# Reading a minibinder's interface with 3-dehydroquinate dehydratase

The target is a bacterial 3-dehydroquinate dehydratase: MRILIINGPNLELTGRREPAHYGTASLSEIEAELRKWAEKWSEESGKPLELEFFQSNSEGELVNKLNSAHKGFDGVVINPGGLTHYSLALRDSIAALPIPKVEVHMSNLFAREPFRRRSVTAPVTNGVICGFGKESYLLALTWLVEKGHDTGR

The starting design is an 86-residue minibinder: GPDEVKVVVEFERKNGGKVELTVIVFYRDGKVAAVVVQHKVTNPLDLVLEIDVDKDDNVTIRVEDKDGDEVVIEIDPDGNVTVTIN

Modelled complex:
Amino acid sequence: MRILIINGPNLELTGRREPAHYGTASLSEIEAELRKWAEKWSEESGKPLELEFFQSNSEGELVNKLNSAHKGFDGVVINPGGLTHYSLALRDSIAALPIPKVEVHMSNLFAREPFRRRSVTAPVTNGVICGFGKESYLLALTWLVEKGHDTGR
Amino acid sequence: GPDEVKVVVEFERKNGGKVELTVIVFYRDGKVAAVVVQHKVTNPLDLVLEIDVDKDDNVTIRVEDKDGDEVVIEIDPDGNVTVTIN
Repeated sequence: MRILIINGPNLELTGRREPAHYGTASLSEIEAELRKWAEKWSEESGKPLELEFFQSNSEGELVNKLNSAHKGFDGVVINPGGLTHYSLALRDSIAALPIPKVEVHMSNLFAREPFRRRSVTAPVTNGVICGFGKESYLLALTWLVEKGHDTGR
Repeated sequence: GPDEVKVVVEFERKNGGKVELTVIVFYRDGKVAAVVVQHKVTNPLDLVLEIDVDKDDNVTIRVEDKDGDEVVIEIDPDGNVTVTIN
């Protein structure tokens, strides 16, 4: 099983939403933790689980990556960042995916200003998980791995 | 109050499409910690999802389409749930 973990704009700045902290290593730490979890799952289940990570600040690069994802992946975890609120291009690419996909956000971004309550991308995914920090990715990955067992076309 | 509230709503859109929503709100110390929305939707391209958490930790989930279909799910920290389908 191959899962794409794709992150949109500004997510290389993860961990800087807190006051006074900066660090690109936070996204790398999430990747390392997810890879460790995937290795453990593979050992315990006897089944292969491979993860690929992609991040871009370019809407076009995200669209291109998603439009080819069905050729190499069995599922997608996407954190679209701020694009969730307005990107119809990203929405259309997500909607066209014939494989399972889960939207994630590390914070409860919907508890912020009124203009951040709306998502145009979440409706075209299988679901959205927000507010668990880095664990939002793990919850999405867990669901995708279980979905892959059930032939959920 | 409860540590989590789960709501499942099913409805048929005016275009004949079906929507199934599962909403789970997780609480920590009476405050909203996380929100999960899972949905099974036919023809989702005209849908918009809104999630609102107010200062009193009341959660509103709204799904709308361009044909005037609307579902509103309201969840408070005491676990009370109101569902409105229009």

The site centers on the target's strand from G127 to C130 and the loops around it, with R91, F110 and A111 on nearby helices. The binder's third strand pairs with that target strand, while the following loop and fourth strand run along R117 to P123. Every residue named here from 91 upward is the target's, and lower numbers are the binder's.

All structures and effects on binding are computed from a model's view of the interface, not measured. Each candidate is compared with the template, the best design so far.

## The third strand and its neighbors

The binder's V35 touches the target through a backbone hydrogen bond with C130. Is V35W a good idea or a bad idea for binding?

Prediction: Neither, really. Binding holds steady, and the template stays. Tryptophan keeps the backbone bond, hydrogen-bonds to N108 and lies against F110, V128 and C130. There seems to be room for a large side chain, but little reward.

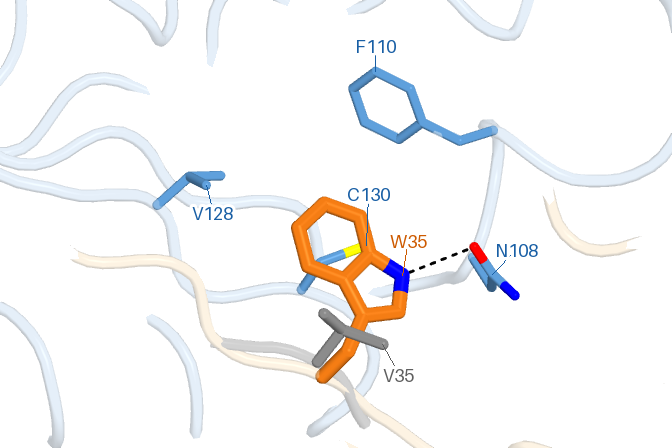
V35W beside target N108, F110, V128 and C130, with the old side chain gray, the new one orange and target residues blue. In every panel, a dashed line is a polar contact in that particular model; the text follows the consensus of the predictions, so the two can differ.

H39 hydrogen-bonds to the backbone of A122, T125 and N126, L47's backbone bonds to R91, and E50 rests on R118. Do H39D, L47V and E50F together weaken the interaction?

Prediction: Yes, they weaken it, and are dropped. The new residues only graze the target, and P44 loses its backbone bond to R91. Aspartate may be too short to replace histidine, though the blame cannot be assigned to any single mutation.

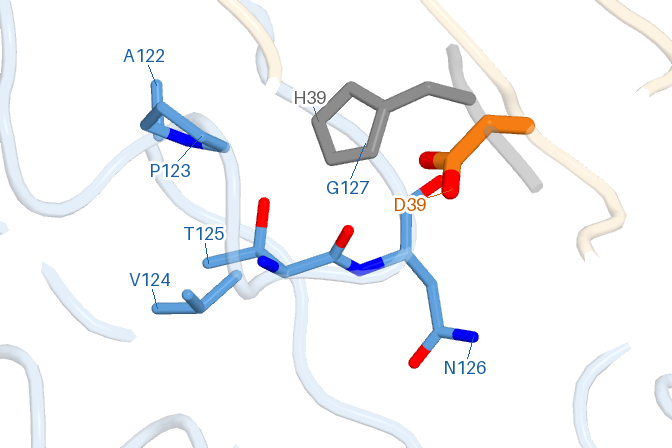
H39D with the target stretch from A122 to G127.

Besides making those hydrogen bonds, H39 leans on P123 and T125. May I ask whether H39Y alone is bad news for binding?

Prediction: No, neither good nor bad, so histidine stays. Tyrosine keeps the bonds to A122 and N126 and covers more of the loop. The bond to T125 disappears, as do those from P44 and L47 to R91, so gains and losses may cancel.

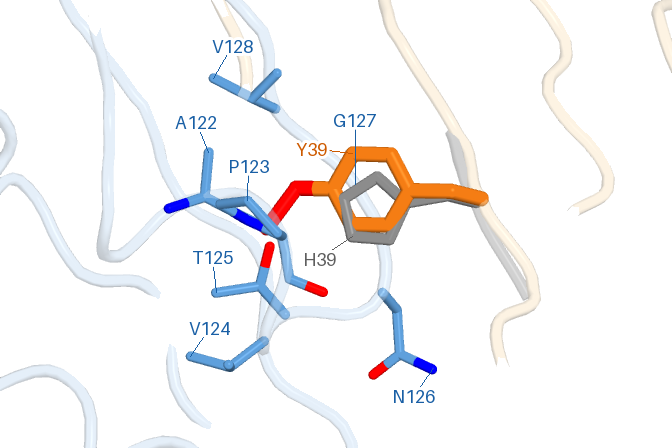
H39Y with the target stretch from A122 to V128.

A34 sits against G131 and F132, V36 against I129, and L47's backbone bonds to R91. Are A34D, V36R and L47K a good idea or a bad one?

Prediction: A very bad one. Binding drops sharply, and the set is discarded. The model finds no reliable placement for the binder. Putting charges against a largely nonpolar patch is a plausible cause, but the mutations cannot be separated.

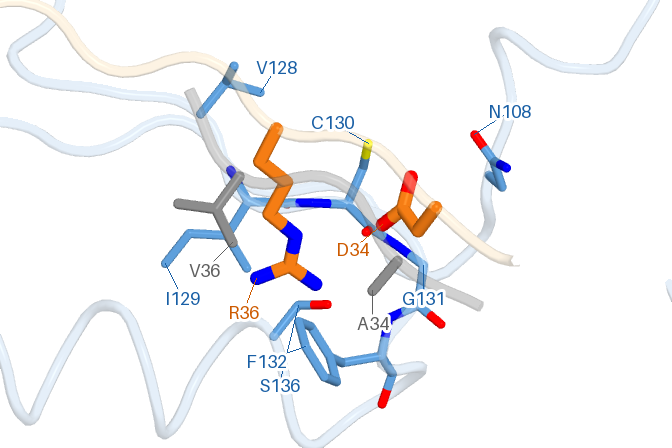
A34D and V36R laid onto the earlier design's pose, near target I129, C130, G131 and F132.

A34 meets G131 and F132 with just a methyl group. Does A34S weaken the interaction?

Prediction: Yes, it does, and alanine stays. Serine keeps those contacts and adds a hydrogen bond to the G131 backbone. That bond may not repay the cost of taking a hydroxyl out of water and into a snug space.

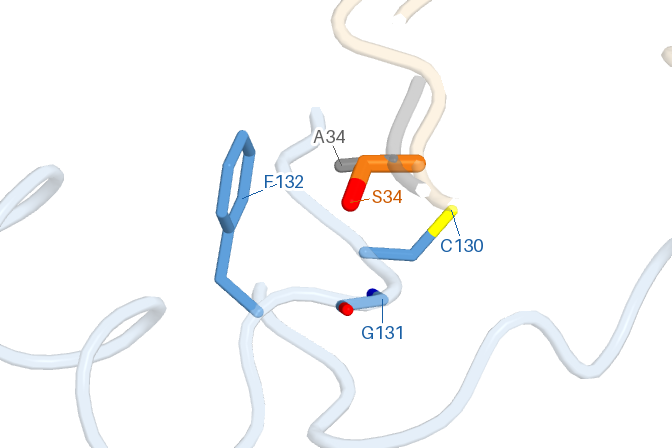
A34S beside target C130, G131 and F132.

V32 only brushes N108. Would V32F be bad news for the binder?

Prediction: No, it's good news, and this candidate becomes the template. Phenylalanine settles against N108, and V35 now packs against C130. The larger ring probably covers surface that valine could hardly reach.

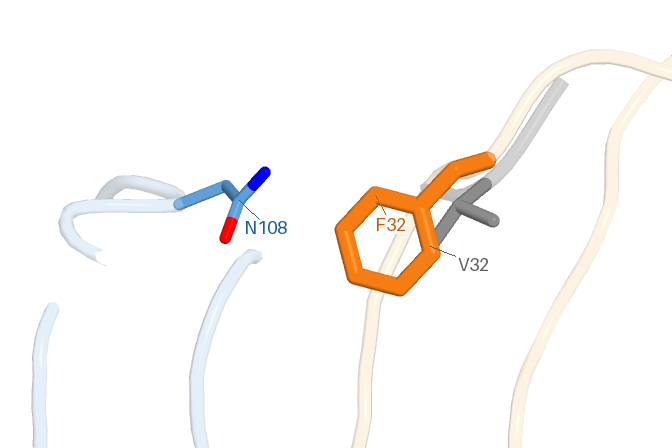
V32F beside target N108.

In this template, V36 touches I129, H39 bonds to the backbone of A122, P123, T125 and N126, and L47 rests on P123. What about V36I, H39Q and L47D: good idea or bad?

Prediction: Good idea. Affinity rises, and all three are carried forward. I36 reaches F132 as well as I129, Q39 preserves histidine's hydrogen bonds, and D47 adds a backbone bond to R91, although V35 slips off C130. Better nonpolar packing and an acid near an arginine could both help, but neither is tested alone here.

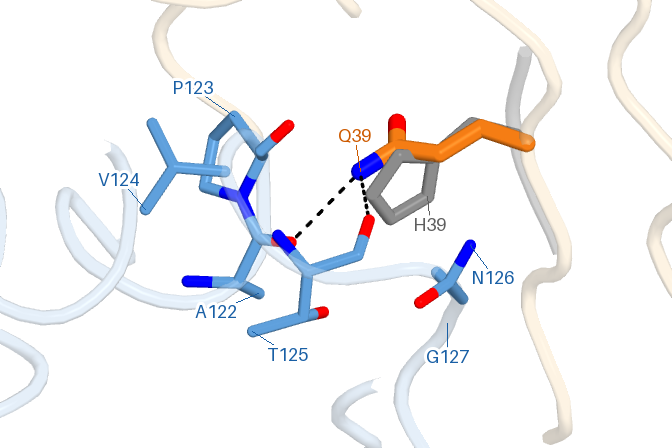
H39Q with the target stretch from A122 to G127.

## The fourth strand

I51 packs against F110 and pairs its backbone with R117. Does I51D weaken the interaction?

Prediction: Yes, severely, so isoleucine stays. Aspartate still touches F110, but the backbone bond is gone and V53 leaves A111. A carboxylate is a poor partner for an aromatic face, and the mismatch probably unsettles this strand.

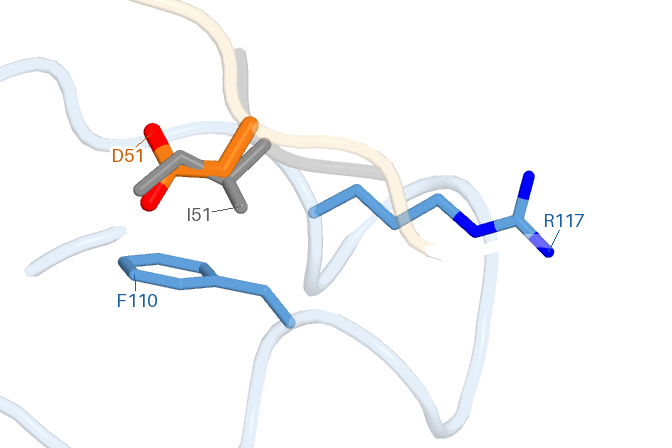
I51D beside target F110 and R117.

## Along the target from C130 to F132

A34 still nestles against G131 and F132. Is A34V bad news for binding?

Prediction: Yes, very bad news, and it is not kept. Valine touches F132 but no longer G131. F26 and I36 both lose F132, and E50 loses a salt bridge with R118. Valine is nonpolar like alanine, so its branched bulk is the likely problem, prying the surfaces apart.

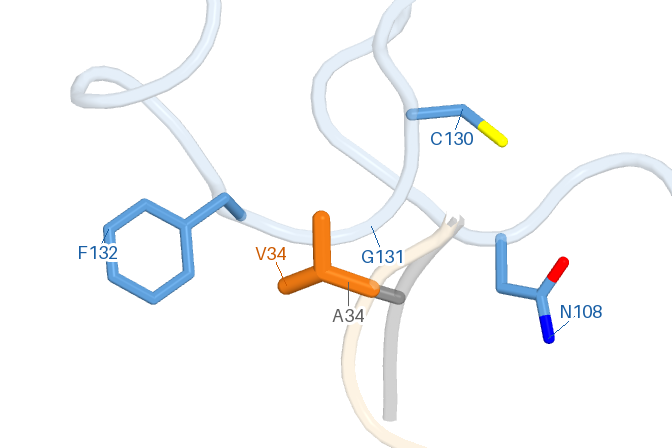
A34V among target N108, C130, G131 and F132.

Next door, V35 holds C130 through its backbone. Is V35I a good idea or a bad one?

Prediction: Neither. Binding is about the same, and valine stays. Isoleucine keeps the backbone bond and adds packing on C130, while the salt bridge from E50 to R118 is lost. As with tryptophan, extra bulk here seems tolerated without being useful.

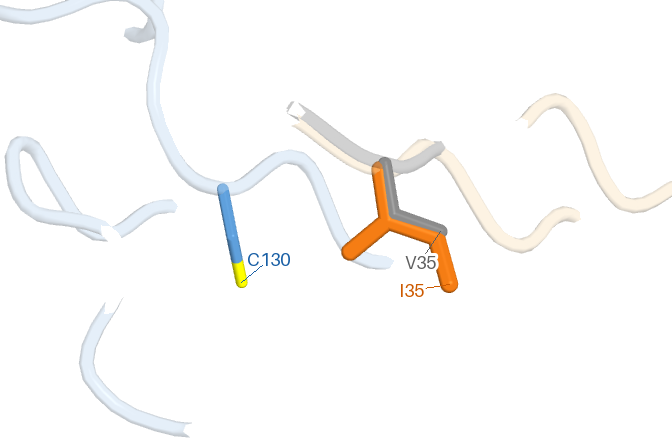
V35I beside target C130.

A33 makes a backbone hydrogen bond to N108. Does A33T weaken the interaction?

Prediction: No, the interaction tightens, giving a new template. Threonine itself hardly meets N108 or G131, and E50's salt bridge is lost. However, F32's backbone takes over the bond to N108, and V35 packs against F110 and C130. Threonine favors strands, so it may help by seating its neighbors better.

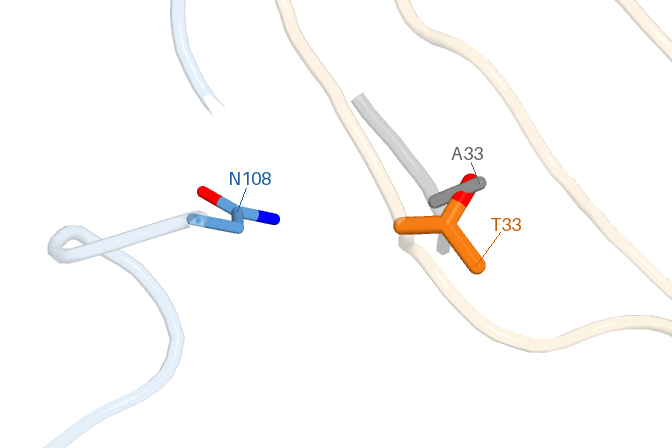
A33T beside target N108.

## The binder's loop and the strand leading into it

P44 makes only glancing contact with R91, P123 and V124. May I ask whether P44V is bad news?

Prediction: No, it's good news, and valine joins the template. It has no lasting contact with the target. L45 gains P123 but loses its bond to R91, and Q39 loses its bond to A122 and its packing on P123. These contacts do not explain the gain, though removing proline may let the loop relax.

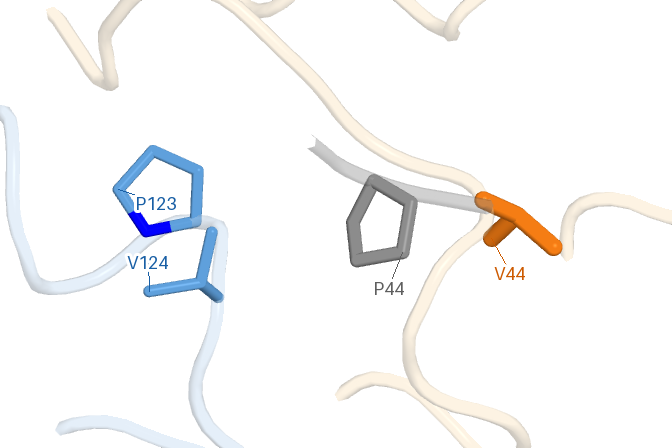
P44V near target P123 and V124.

F32 now lies against N108 and A111, V35 against F110 and C130, and V37 against V128. Are F32P, V35I and V37I a good idea or a bad one?

Prediction: A bad one. Binding falls steeply, and the template is unchanged. Backbone bonds to C130 and V128 survive, and P32's backbone bonds to N108, but all three positions lose their packing. Proline is a suspect because it removes the ring and suits strands poorly, while V35I was neutral earlier. V37I could also contribute.

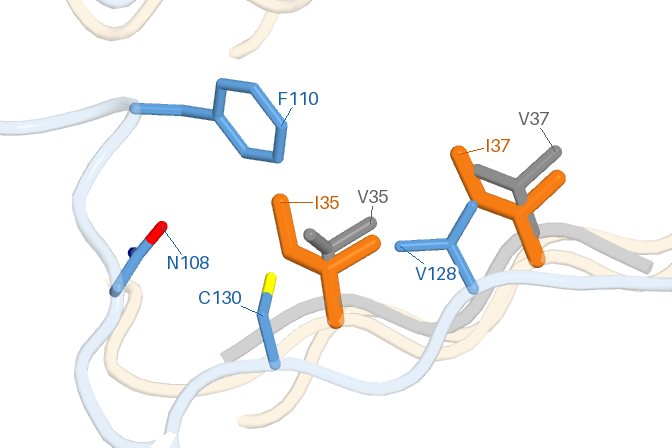
V35I and V37I near target N108, F110, V128 and C130.

D47 touches the target through a backbone bond to R91. Does D47I weaken the interaction?

Prediction: Yes, greatly, so aspartate stays. Isoleucine keeps that bond and adds packing on P123, while V44 gains V124, so the contacts alone do not account for the loss. Aspartate may support the loop's shape or complement the positive charge of nearby R91 and R118.

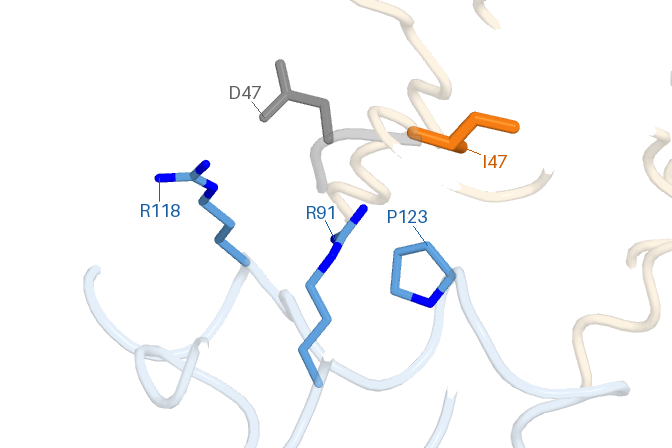
D47I among target R91, R118 and P123.

## The surface at G131 and F132

A34 remains in contact with G131 and F132. Would A34M, with its flexible, nonpolar side chain, be bad news?

Prediction: Yes, very bad news, and it is discarded. The model can no longer place the binder with confidence. Flexibility apparently cannot make up for a lack of room.

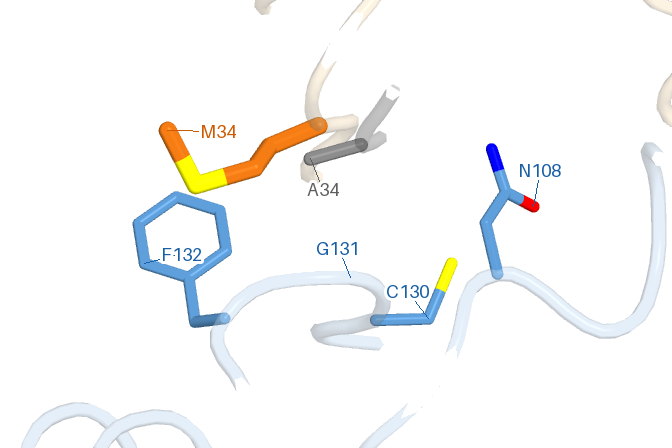
A34M near target N108, C130, G131 and F132.

With alanine again the starting point against G131 and F132, is A34K a good idea or a bad one?

Prediction: A bad one. Binding drops a long way, and alanine stays. Lysine still touches both residues, but contacts shift elsewhere: V35 loses F110 and L45 loses P123, while T33 bonds to N108 and L45 to R91. A long, charged side chain probably fits only by disturbing the rest of the interface.

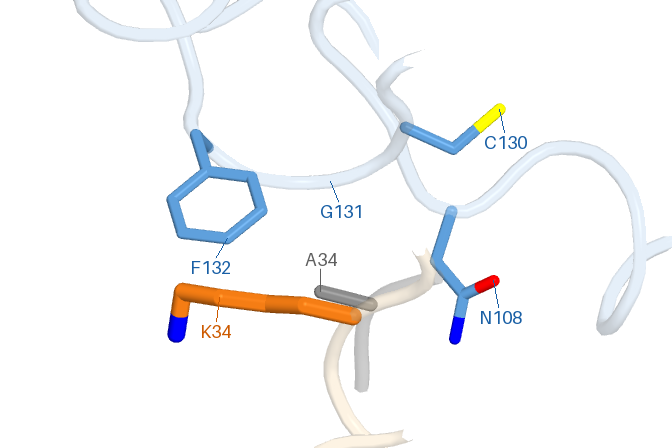
A34K near target N108, C130, G131 and F132.

## What this target wants from a binder

The best design carries V32F, A33T, V36I, H39Q, P44V and L47D. It is predicted to bind far better than the start, with a confidently modelled interface.

Its sequence is: GPDEVKVVVEFERKNGGKVELTVIVFYRDGKFTAVIVQQKVTNVLDDVLEIDVDKDDNVTIRVEDKDGDEVVIEIDPDGNVTVTIN

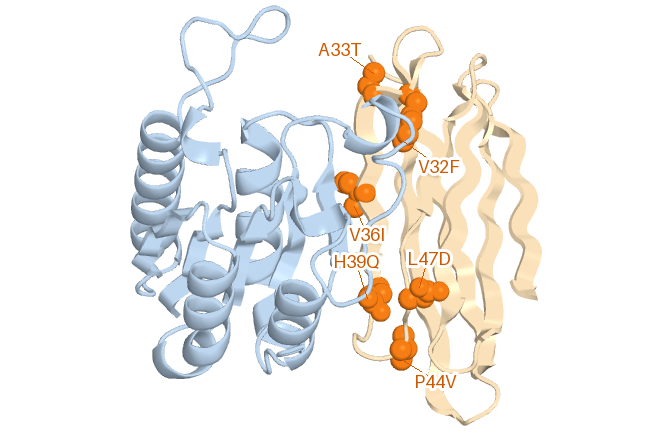
The final complex, with the target pale blue, the binder pale orange and side chains that differ from the start as orange spheres.

The predictions favor a binder anchored by backbone pairing: V35 with C130, V37 with V128, Q39 with N126, L49 with S119 and I51 with R117. Nonpolar side chains surround that framework, with F26 and I36 on F132, F32 on N108 and A111, and V35 and I51 on F110.

Position 34 is best left small and nonpolar, since every replacement for alanine lowers predicted binding. Position 35 accepts larger nonpolar residues without benefit, and position 39 suits a side chain that can reach and hydrogen-bond to the target's loop backbone. T33 and V44 appear to help indirectly. Acidic residues line the target's arginines, with D47 near R91 and modelled salt bridges from D46 to R91 and D52 to R117.

The predictions argue against bulk or polarity at 34, an acid at 51, and trading the aspartate at 47 for a branched, nonpolar residue. They also caution against judging a mutation by its added contacts alone.